The target was a DUF3387 domain-containing protein from Actinomycetes.

Target sequence: TLGSAPIKWKPTTHRTSGPNEGGGSAGLERPRLDALTPAWMEEAAAPSKAELAIEGLRTDLLKEATRVTGGNEIRRAQFSERINAVMAKYTNQQLTAAEVIAELVEMAKEVVAEADRGRRFTPPLHDDELMFYDVVAQNEAALDVMGDDVLAQIARDLVATMRRDIKTDWTVREDVKAKLRASIKRLLRKYGYPPDQQPEAIVEVMRQMEAVAPRMAEGQ

Starting nanobody, numbered sequentially along the chain: EVQLVESGGGLVQPGGSLRLSCAASGFTVSIYIGGWFRQAPGQEREFVALISEGGSEIDYSDSAKGRFTISRDNAKNTVYLQMNSLKPEDTGVYFCAASTIILVRGGGRRKRYWGQGTQVTVSS

Modelled complex:
């Protein structure tokens, strides 16, 4: 085969995150994702510690990314797929343990900063708006043609449309869903979203609205 | 590398039915939108149907609605288009599309992959 594969790469043996769990084991203390220092990274890359450190980072990243992205399905998928890609390269011996740890630590910085990501926009995007920005901005053709400011405005208008038109049982009401789709289509055309990309964007926007709607109905 | 292979096209009389299949291989990312587009000679490629990864969101063009049904079987990594009540206007090359996130530095970008197409001809 293409090099030796580890006997087990899907370790199911880890584990709850807990301080001192297993105390006195050969394991490295696992710091919070916001406290991963270069000194820790160097120690974690040691051959006797690296595999447990990597699995611990992977587990903590997946858990925290899920928590901080909330109902933002696009963002959650982006984090999970990046983690999986790094792990695949480690399994295939394309990255050393030190390189994998470095990649996971960089992702940890993004995960920790996720709550404030909307602040880079003017005006800032609220979490709900950021979710829809991610949907419409991930399309490279749309991003190239329209730019961040227009896409952010689309996201703001999508949230306004959702709040105006969504009702509690909308996911099982075809009349409400049809009106919402029509509103989304009209909005994308208004801003000049690339026509050949509009059907896909509508599907993704509807999916994201479905994911976030229960939380919006409960709050605000 | 993602590869999409369409099958099921052919010649059919008006009012007939065809079932198109799109088998995906080399797919390494977990999220994609499956779809069908078509192109008649001298025309631009036009949207026919899309289905989300989990199947919960489906959309059709006006011309397909009520006659065509898109579905997927994720265990087989295959997307289907059942076409009923076919009309001569449905004639064209039908292309499978898969839209997914490609991982790049700074997050993901969405990319659409295309199959080679399968001919559908509706003629008496």
């Amino acid at each position: 085969t293409l090099g030796s594969a580890p006997i087990k790469w899907k370790p199911t043996t880890h584990r709850t995150s807990g301080p001192n769990e297993g105390g006195g084991s050969a394991g490295l203390e696992r710091p919070r994702l916001d406290a991963l220092t270069p000194a820790w990274m160097e120690e974690a890359a040691a051959p006797s510690k690296a595999e447990l450190a990597i699995e611990g980072l992977r587990t903590d990243l997946l858990k925290e990314a899920t928590r901080v992205t909330g109902g933002n399905e696009i963002r959650r998928a982006q984090f999970s797929e990046r983690i999986n890609a790094v792990m695949a390269k480690y399994t295939n011996q394309q990255l050393t343990a030190a390189e994998v740890i470095a990649e996971l630590v960089e992702m940890a910085k993004e995960v920790v900063a996720e709550a404030d990501r909307g602040r880079r926009f003017t005006p800032p995007l609220h979490d709900d708006e950021l979710m829809f920005y991610d949907v419409v901005a991930q399309n490279e053709a749309a991003l190239d043609v329209m730019g961040d400011d227009v896409l952010a405005q689309i996201a703001r208008d999508l949230v306004a449309t959702m709040r105006r038109d969504i009702k509690t049982d909308w996911t099982v009401r075809e009349d409400v869903k049809a009106k919402l789709r029509a509103s989304i289509k009209r909005l994308l055309r208004k801003y000049g979203y690339p026509p050949d990309q509009q059907p896909e964007a509508i599907v993704e926007v509807m999916r994201q609205m479905e994911a976030v709607a229960p939380r919006m109905a409960e709050g605000q | 590398e993602v590869q999409l292979v369409e099958s099921g096209g052919g010649l059919v009389q008006p009012g007939g039915s065809l079932r198109l299949s799109c088998a995906a291989s080399g797919f390494t990312v977990s999220i994609y939108i499956g779809g069908w587009f078509r192109q008649a000679p001298g025309q631009e490629r036009e949207f026919v149907a899309l289905i989300s990864e989990g199947g919960s969101e489906i959309d059709y063009s006006d011309s397909a609605k009520g006659r065509f049904t898109i579905s997927r079987d994720n265990a087989k990594n295959t997307v289907y288009l059942q076409m009923n009540s076919l009309k001569p206007e449905d004639t064209g090359v039908y292309f499978c599309a898969a839209s997914t996130i490609i991982l790049v530095r700074g997050g993901g970008r969405r990319k659409r992959y295309w199959g080679q197409g399968t001919q559908v001809t509706v003629s008496s």

All structures and outcomes here are model predictions, and none was tested experimentally.

## Round 1: S30T/I33M/R112N

The binder's Ser30 hydrogen-bonded to target Glu81, Ile33 rested against target Glu200 and Glu204, and Arg112 engaged target Glu200 and the Asp196 backbone. Swapping in S30T/I33M/R112N was predicted to weaken binding, so the starting design remained the parent sequence. The variant had no reliable binding pose. Losing Arg112's salt bridge to target Glu200 may have mattered, though its effect was not isolated.

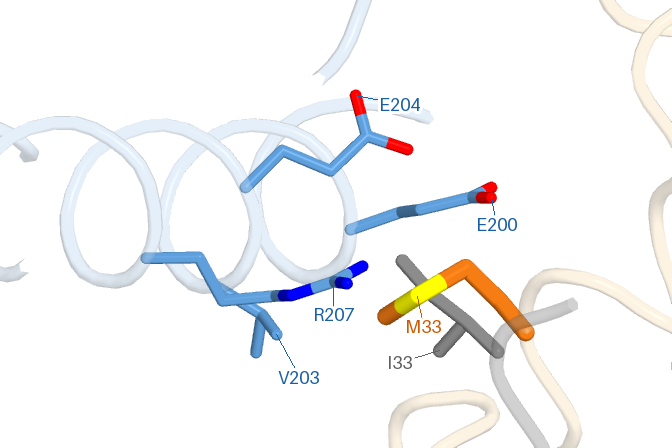
I33M beside target Glu200, Val203 and Glu204, with the old side chain gray, the new one orange and target residues blue. The close-ups each come from a single predicted structure, whose polar contacts are dashed; the text follows the consensus of the predictions, so the two can differ.

## Round 2: V104L/G108A

In the binder's CDR3 loop, Val104 made no lasting contact, and Gly108 grazed target Gln78 and Gln138. The V104L/G108A variant seemed, in the prediction, to bind less strongly than the parent sequence and was dropped. It could not be placed confidently, and the sparse original contacts did not explain the decline.

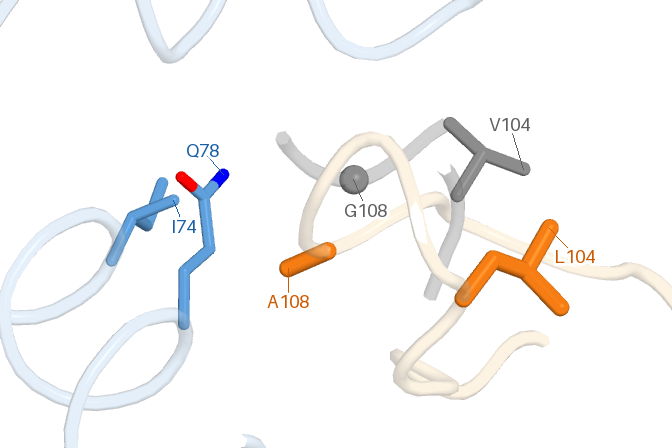
V104L and G108A near target Ile74 and Gln78.

## Round 3: L50K/E57N/R109Q

Binder Leu50 lay against target Pro199, Glu200 and Val203, while Glu57 and Arg109 formed salt bridges with target Arg181 and Glu140, respectively. With L50K/E57N/R109Q, predicted binding ranked far below the parent sequence, which was retained. No dependable pose emerged. Putting a charge on a largely nonpolar patch while removing salt bridges was plausibly to blame.

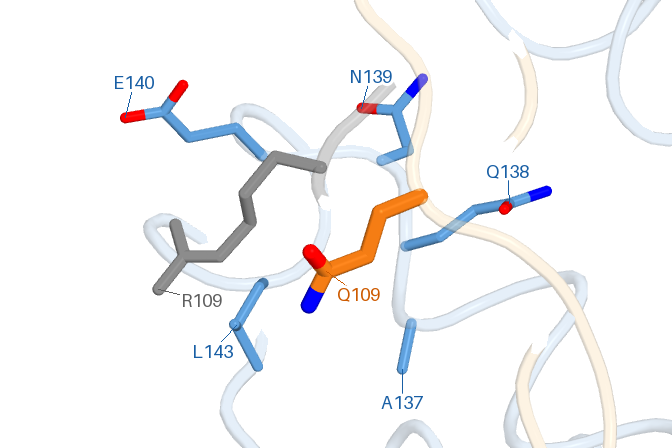
R109Q, laid onto the earlier design's pose, near target Gln138, Glu140 and Leu143.

## Round 4: Y32R/L103Y

The binder's Tyr32 had no steady partner, and Leu103 leaned on target Glu81 and Arg82. Relative to the parent sequence, Y32R/L103Y greatly raised predicted affinity, and both substitutions were carried forward.

Arg32 formed salt bridges with target Glu73 and Glu204, despite the target's Arg207 nearby. Tyr103 kept contact with target Arg82 and hydrogen-bonded to target Glu110. The binder's CDR2 backbone also gained hydrogen bonds to target Lys177 and Arg181. Both new side chains offered polar partners to acidic residues, so either could have driven the gain.

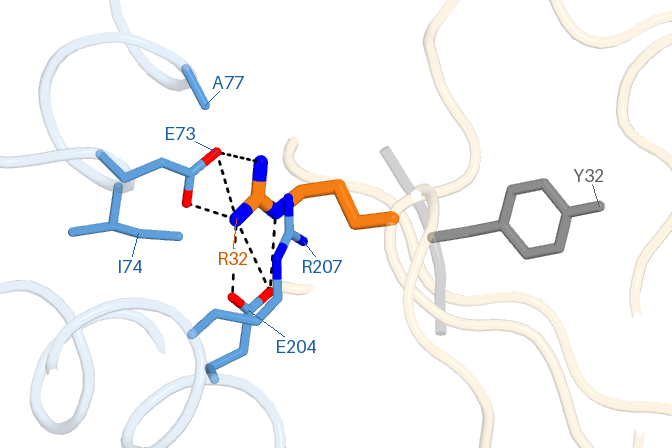
Y32R among target Glu73, Glu204 and Arg207.

## Round 5: S52D/V104L/G108A

Binder Ser52 sat against target Arg207, while Val104 and Gly108 made little contact. S52D/V104L/G108A gave a better predicted binder, which became the parent sequence.

Asp52 added a salt bridge to target Arg207, Leu104 made a backbone hydrogen bond to target Gln78, and Ala108 only skimmed the surface. The charge pair is a tempting explanation, since V104L/G108A alone had hurt in round 2, but that test used a different parent.

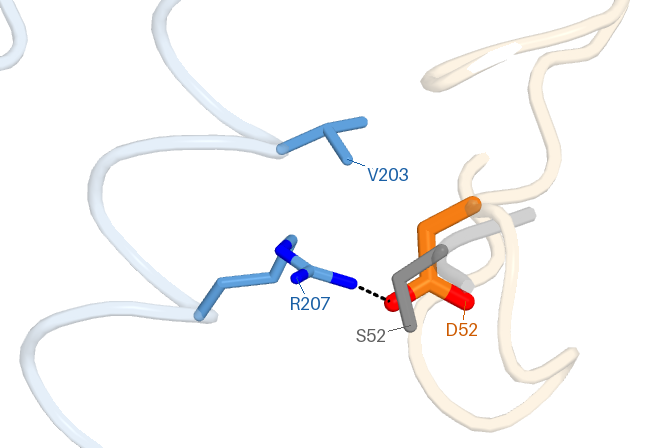
S52D beside target Val203 and Arg207.

## Round 6: R32Y/E57Y/Y103L

Binder Arg32 paired with target Glu73 and Glu204, and Glu57 with target Lys177 and Arg181. Tyr103 now lay against target Ala77, Gln78 and Glu81. Swapping in R32Y/E57Y/Y103L left a much weaker predicted binder, which was discarded. It had no trustworthy pose, perhaps because undoing round 4 and removing Glu57's charge stripped salt bridges from both CDR1 and CDR2.

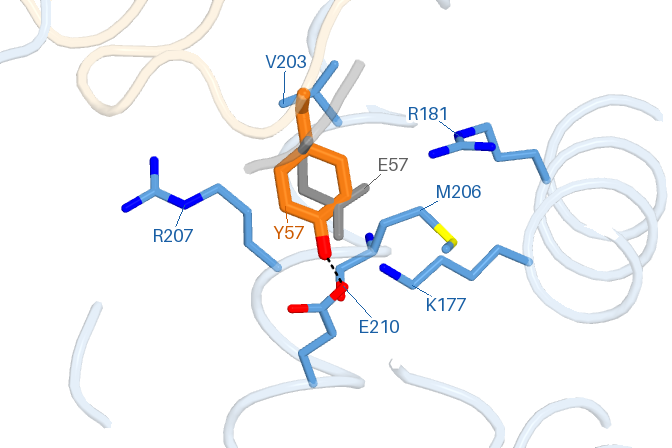
E57Y near target Lys177, Arg181 and Glu210.

## Round 7: L50R/R105K/G107A

Binder Leu50 covered the target's Pro199 and Val203, Arg105 formed salt bridges with target Glu106 and Glu110, and Gly107 brushed target Gln78. As modelled, L50R/R105K/G107A appeared to bind far less strongly than the parent sequence and was set aside.

The pose shifted. Arg50 paired with target Glu200 and Glu204, Lys105 lay against target Leu143, and binder Arg32 lost its salt bridges. The new charge pairs apparently came at the expense of a better arrangement.

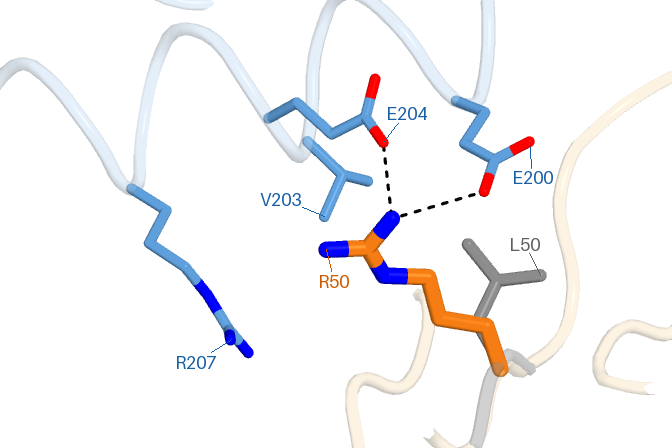
L50R near target Glu200, Glu204 and Arg207, with the old binder laid onto the new pose.

## Round 8: S99R/R110Y

Binder Ser99 hydrogen-bonded to target Glu200, while Arg110 formed a salt bridge there and a backbone hydrogen bond with target Gln138. With S99R/R110Y, predicted binding ranked alongside the parent sequence, which stayed in place.

Arg99 reached target Gln197 and paired with target Glu204. Tyr110 kept the backbone bond and added contact with target Val135, but the loop lost backbone bonds to target Gln78. Gains and losses may have cancelled.

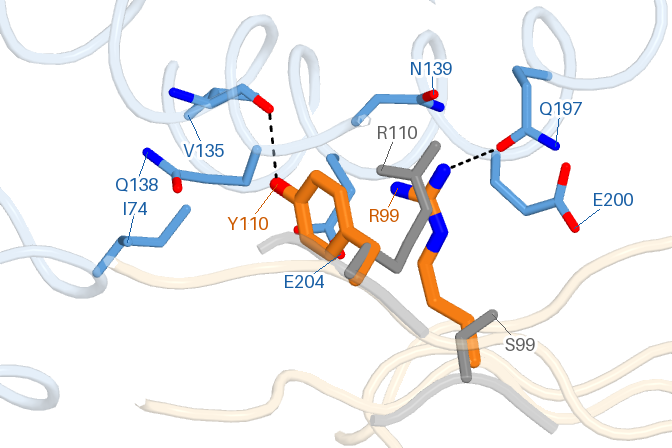
S99R and R110Y among target Val135, Gln138, Glu200 and Glu204.

## Round 9: Y103I/L104Y/G107Q

The binder's Tyr103, Leu104 and Gly107 all met target Gln78, through packing, a backbone hydrogen bond and a glancing touch, respectively. Against the parent sequence, Y103I/L104Y/G107Q lowered computed affinity and was not kept. Ile103 contacted target Gln78 and Arg82, but Tyr104 and Gln107 found no stable partners. Backbone bonds to target Gln78 disappeared, suggesting a looser loop.

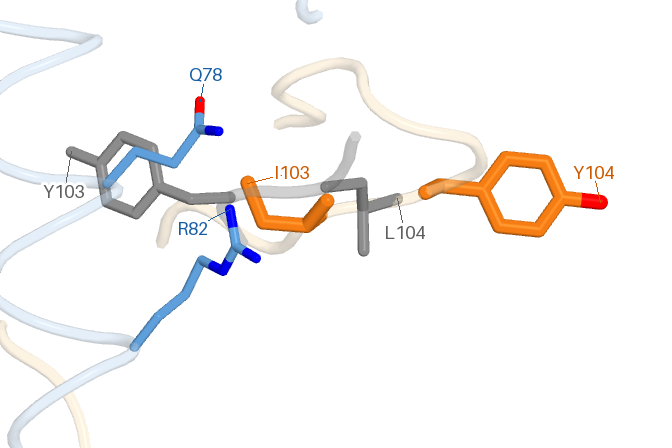
Y103I and L104Y near target Gln78 and Arg82, with the old binder laid onto the new pose.

## Round 10: L50P/R109N/R110Y

Binder Leu50 occupied the patch around target Pro199, Arg109 now only grazed target Glu140 and its neighbours, and Arg110 paired with target Glu200. L50P/R109N/R110Y made a far poorer predicted binder than the parent sequence and was rejected. Its pose was uncertain. Proline may have distorted the binder's strand, and R110Y here lacked the accompanying arginine of round 8.

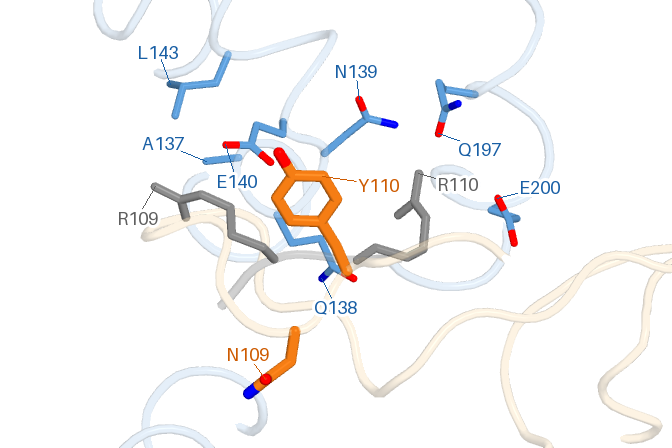
R109N and R110Y, laid onto the earlier design's pose, near target Gln138, Glu140 and Glu200.

## Round 11: G54T/I101V/G107F

Binder Gly54 lightly touched target Arg207, as Ile101 did target Ile74, Gln138 and Glu204, and Gly107 did target Gln78. Swapping in G54T/I101V/G107F was predicted to weaken binding greatly, leaving the parent sequence unchanged.

The new side chains made little contact. Binder Glu53 gained a salt bridge to target Arg207, but Arg32 lost target Glu73, and CDR3 lost backbone bonds to target Gln78. Replacing flexible glycines may have reshaped the loops.

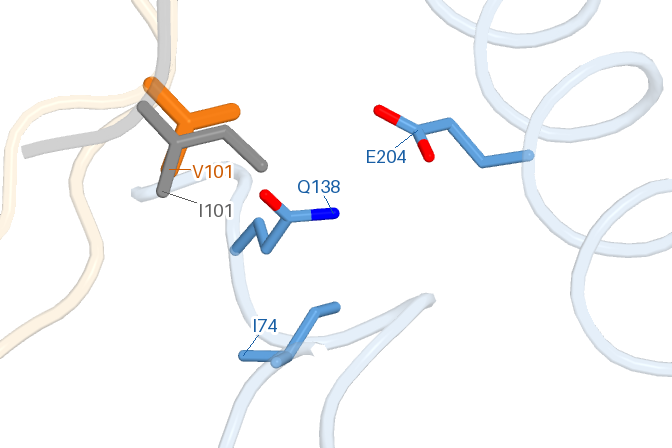
I101V near target Ile74, Gln138 and Glu204.

## Round 12: I58Y/R109N/R112H

Binder Ile58 made a backbone hydrogen bond to target Arg181, Arg109 was peripheral, and Arg112 held target Asp196 and Glu200. The I58Y/R109N/R112H variant seemed, by prediction, to bind less strongly than the parent sequence and was dropped. In a shifted pose, Tyr58 and Asn109 made only faint contact, while His112 hydrogen-bonded to target Glu200. Histidine is mostly neutral, so it was probably a poorer partner for that acid.

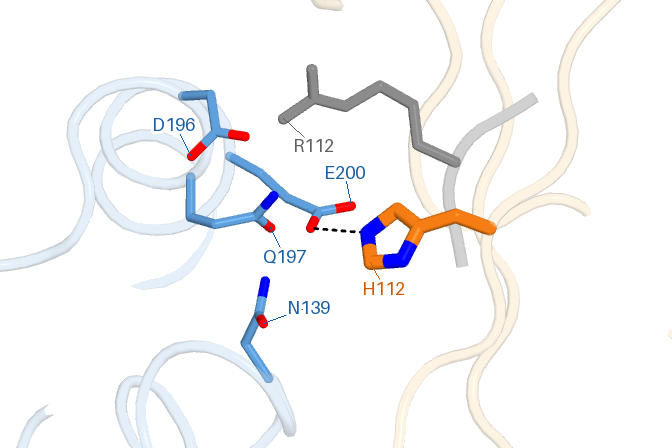
R112H beside target Asp196, Gln197 and Glu200.

## Round 13: R32E/I33G/L104R

Binder Arg32 bridged target Glu73 and Glu204, Ile33 nestled against target Glu200, Val203 and Glu204, and Leu104 hydrogen-bonded to target Gln78. With R32E/I33G/L104R, expected binding ranked far below the parent sequence, which was retained. No convincing pose was found. Glu32 would probably repel the target's glutamates, and glycine would remove Ile33's packing.

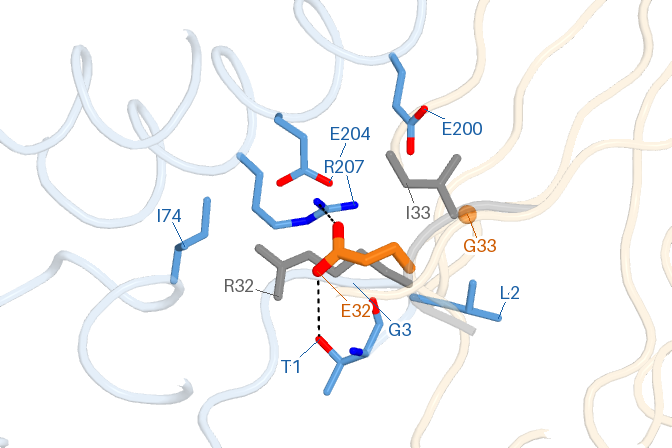
R32E and I33G near target Glu200, Glu204 and Arg207.

## Round 14: D52I/R105D/R112I

Binder Asp52 paired with target Arg207, Arg105 with target Glu106 and Glu110, and Arg112 with target Glu200. With the parent sequence as the baseline, D52I/R105D/R112I sharply lowered predicted affinity and was discarded. The variant could not be positioned reliably, plausibly because each substitution removed or reversed a complementary charge.

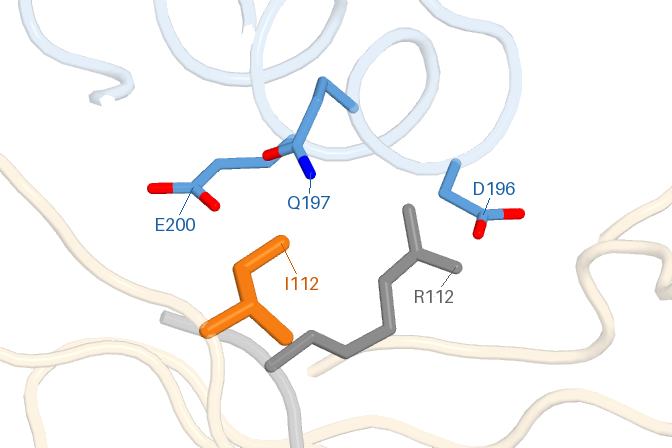
R112I beside target Asp196, Gln197 and Glu200.

## What this target wants

The best design came from round 5 and carried Y32R/S52D/L103Y/V104L/G108A. It was predicted to bind far better than the starting nanobody, with a confidently modelled interface.

Final sequence: EVQLVESGGGLVQPGGSLRLSCAASGFTVSIRIGGWFRQAPGQEREFVALIDEGGSEIDYSDSAKGRFTISRDNAKNTVYLQMNSLKPEDTGVYFCAASTIIYLRGGARRKRYWGQGTQVTVSS

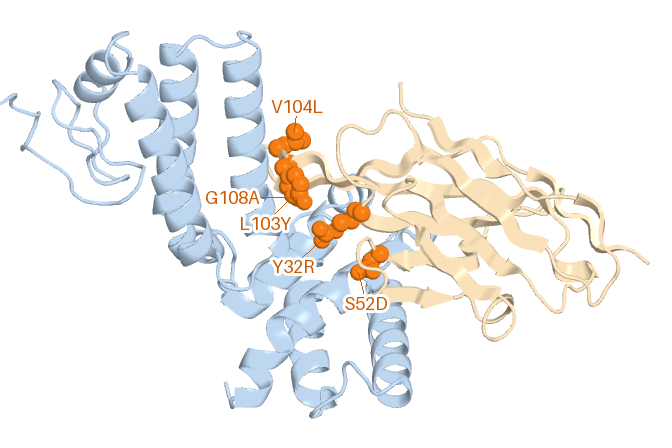
The final complex, with the target pale blue, the binder pale orange and side chains that differ from the start as orange spheres.

Because substitutions came in groups, preferences at single positions are inferences. Overall, the predictions favor matching local charge. That means binder arginines at 32 for target Glu73 and Glu204, at 105 for target Glu106 and Glu110, and at 112 for target Glu200. Binder Arg110 also served that last glutamate, though tyrosine was tolerated alongside S99R. In CDR2, they favor acids: Asp52 for target Arg207, and Glu57 for target Lys177 and Arg181.

They also favor nonpolar binder residues Ile33, Phe47 and Leu50 over the target's Pro199 and Val203 patch, with Tyr103 and the neighbouring CDR3 backbone against target Gln78. They disfavor a positive charge or proline at binder position 50, removing or reversing paired charges without compensation, and possibly enlarging binder Gly107, since every variant that did so fared worse.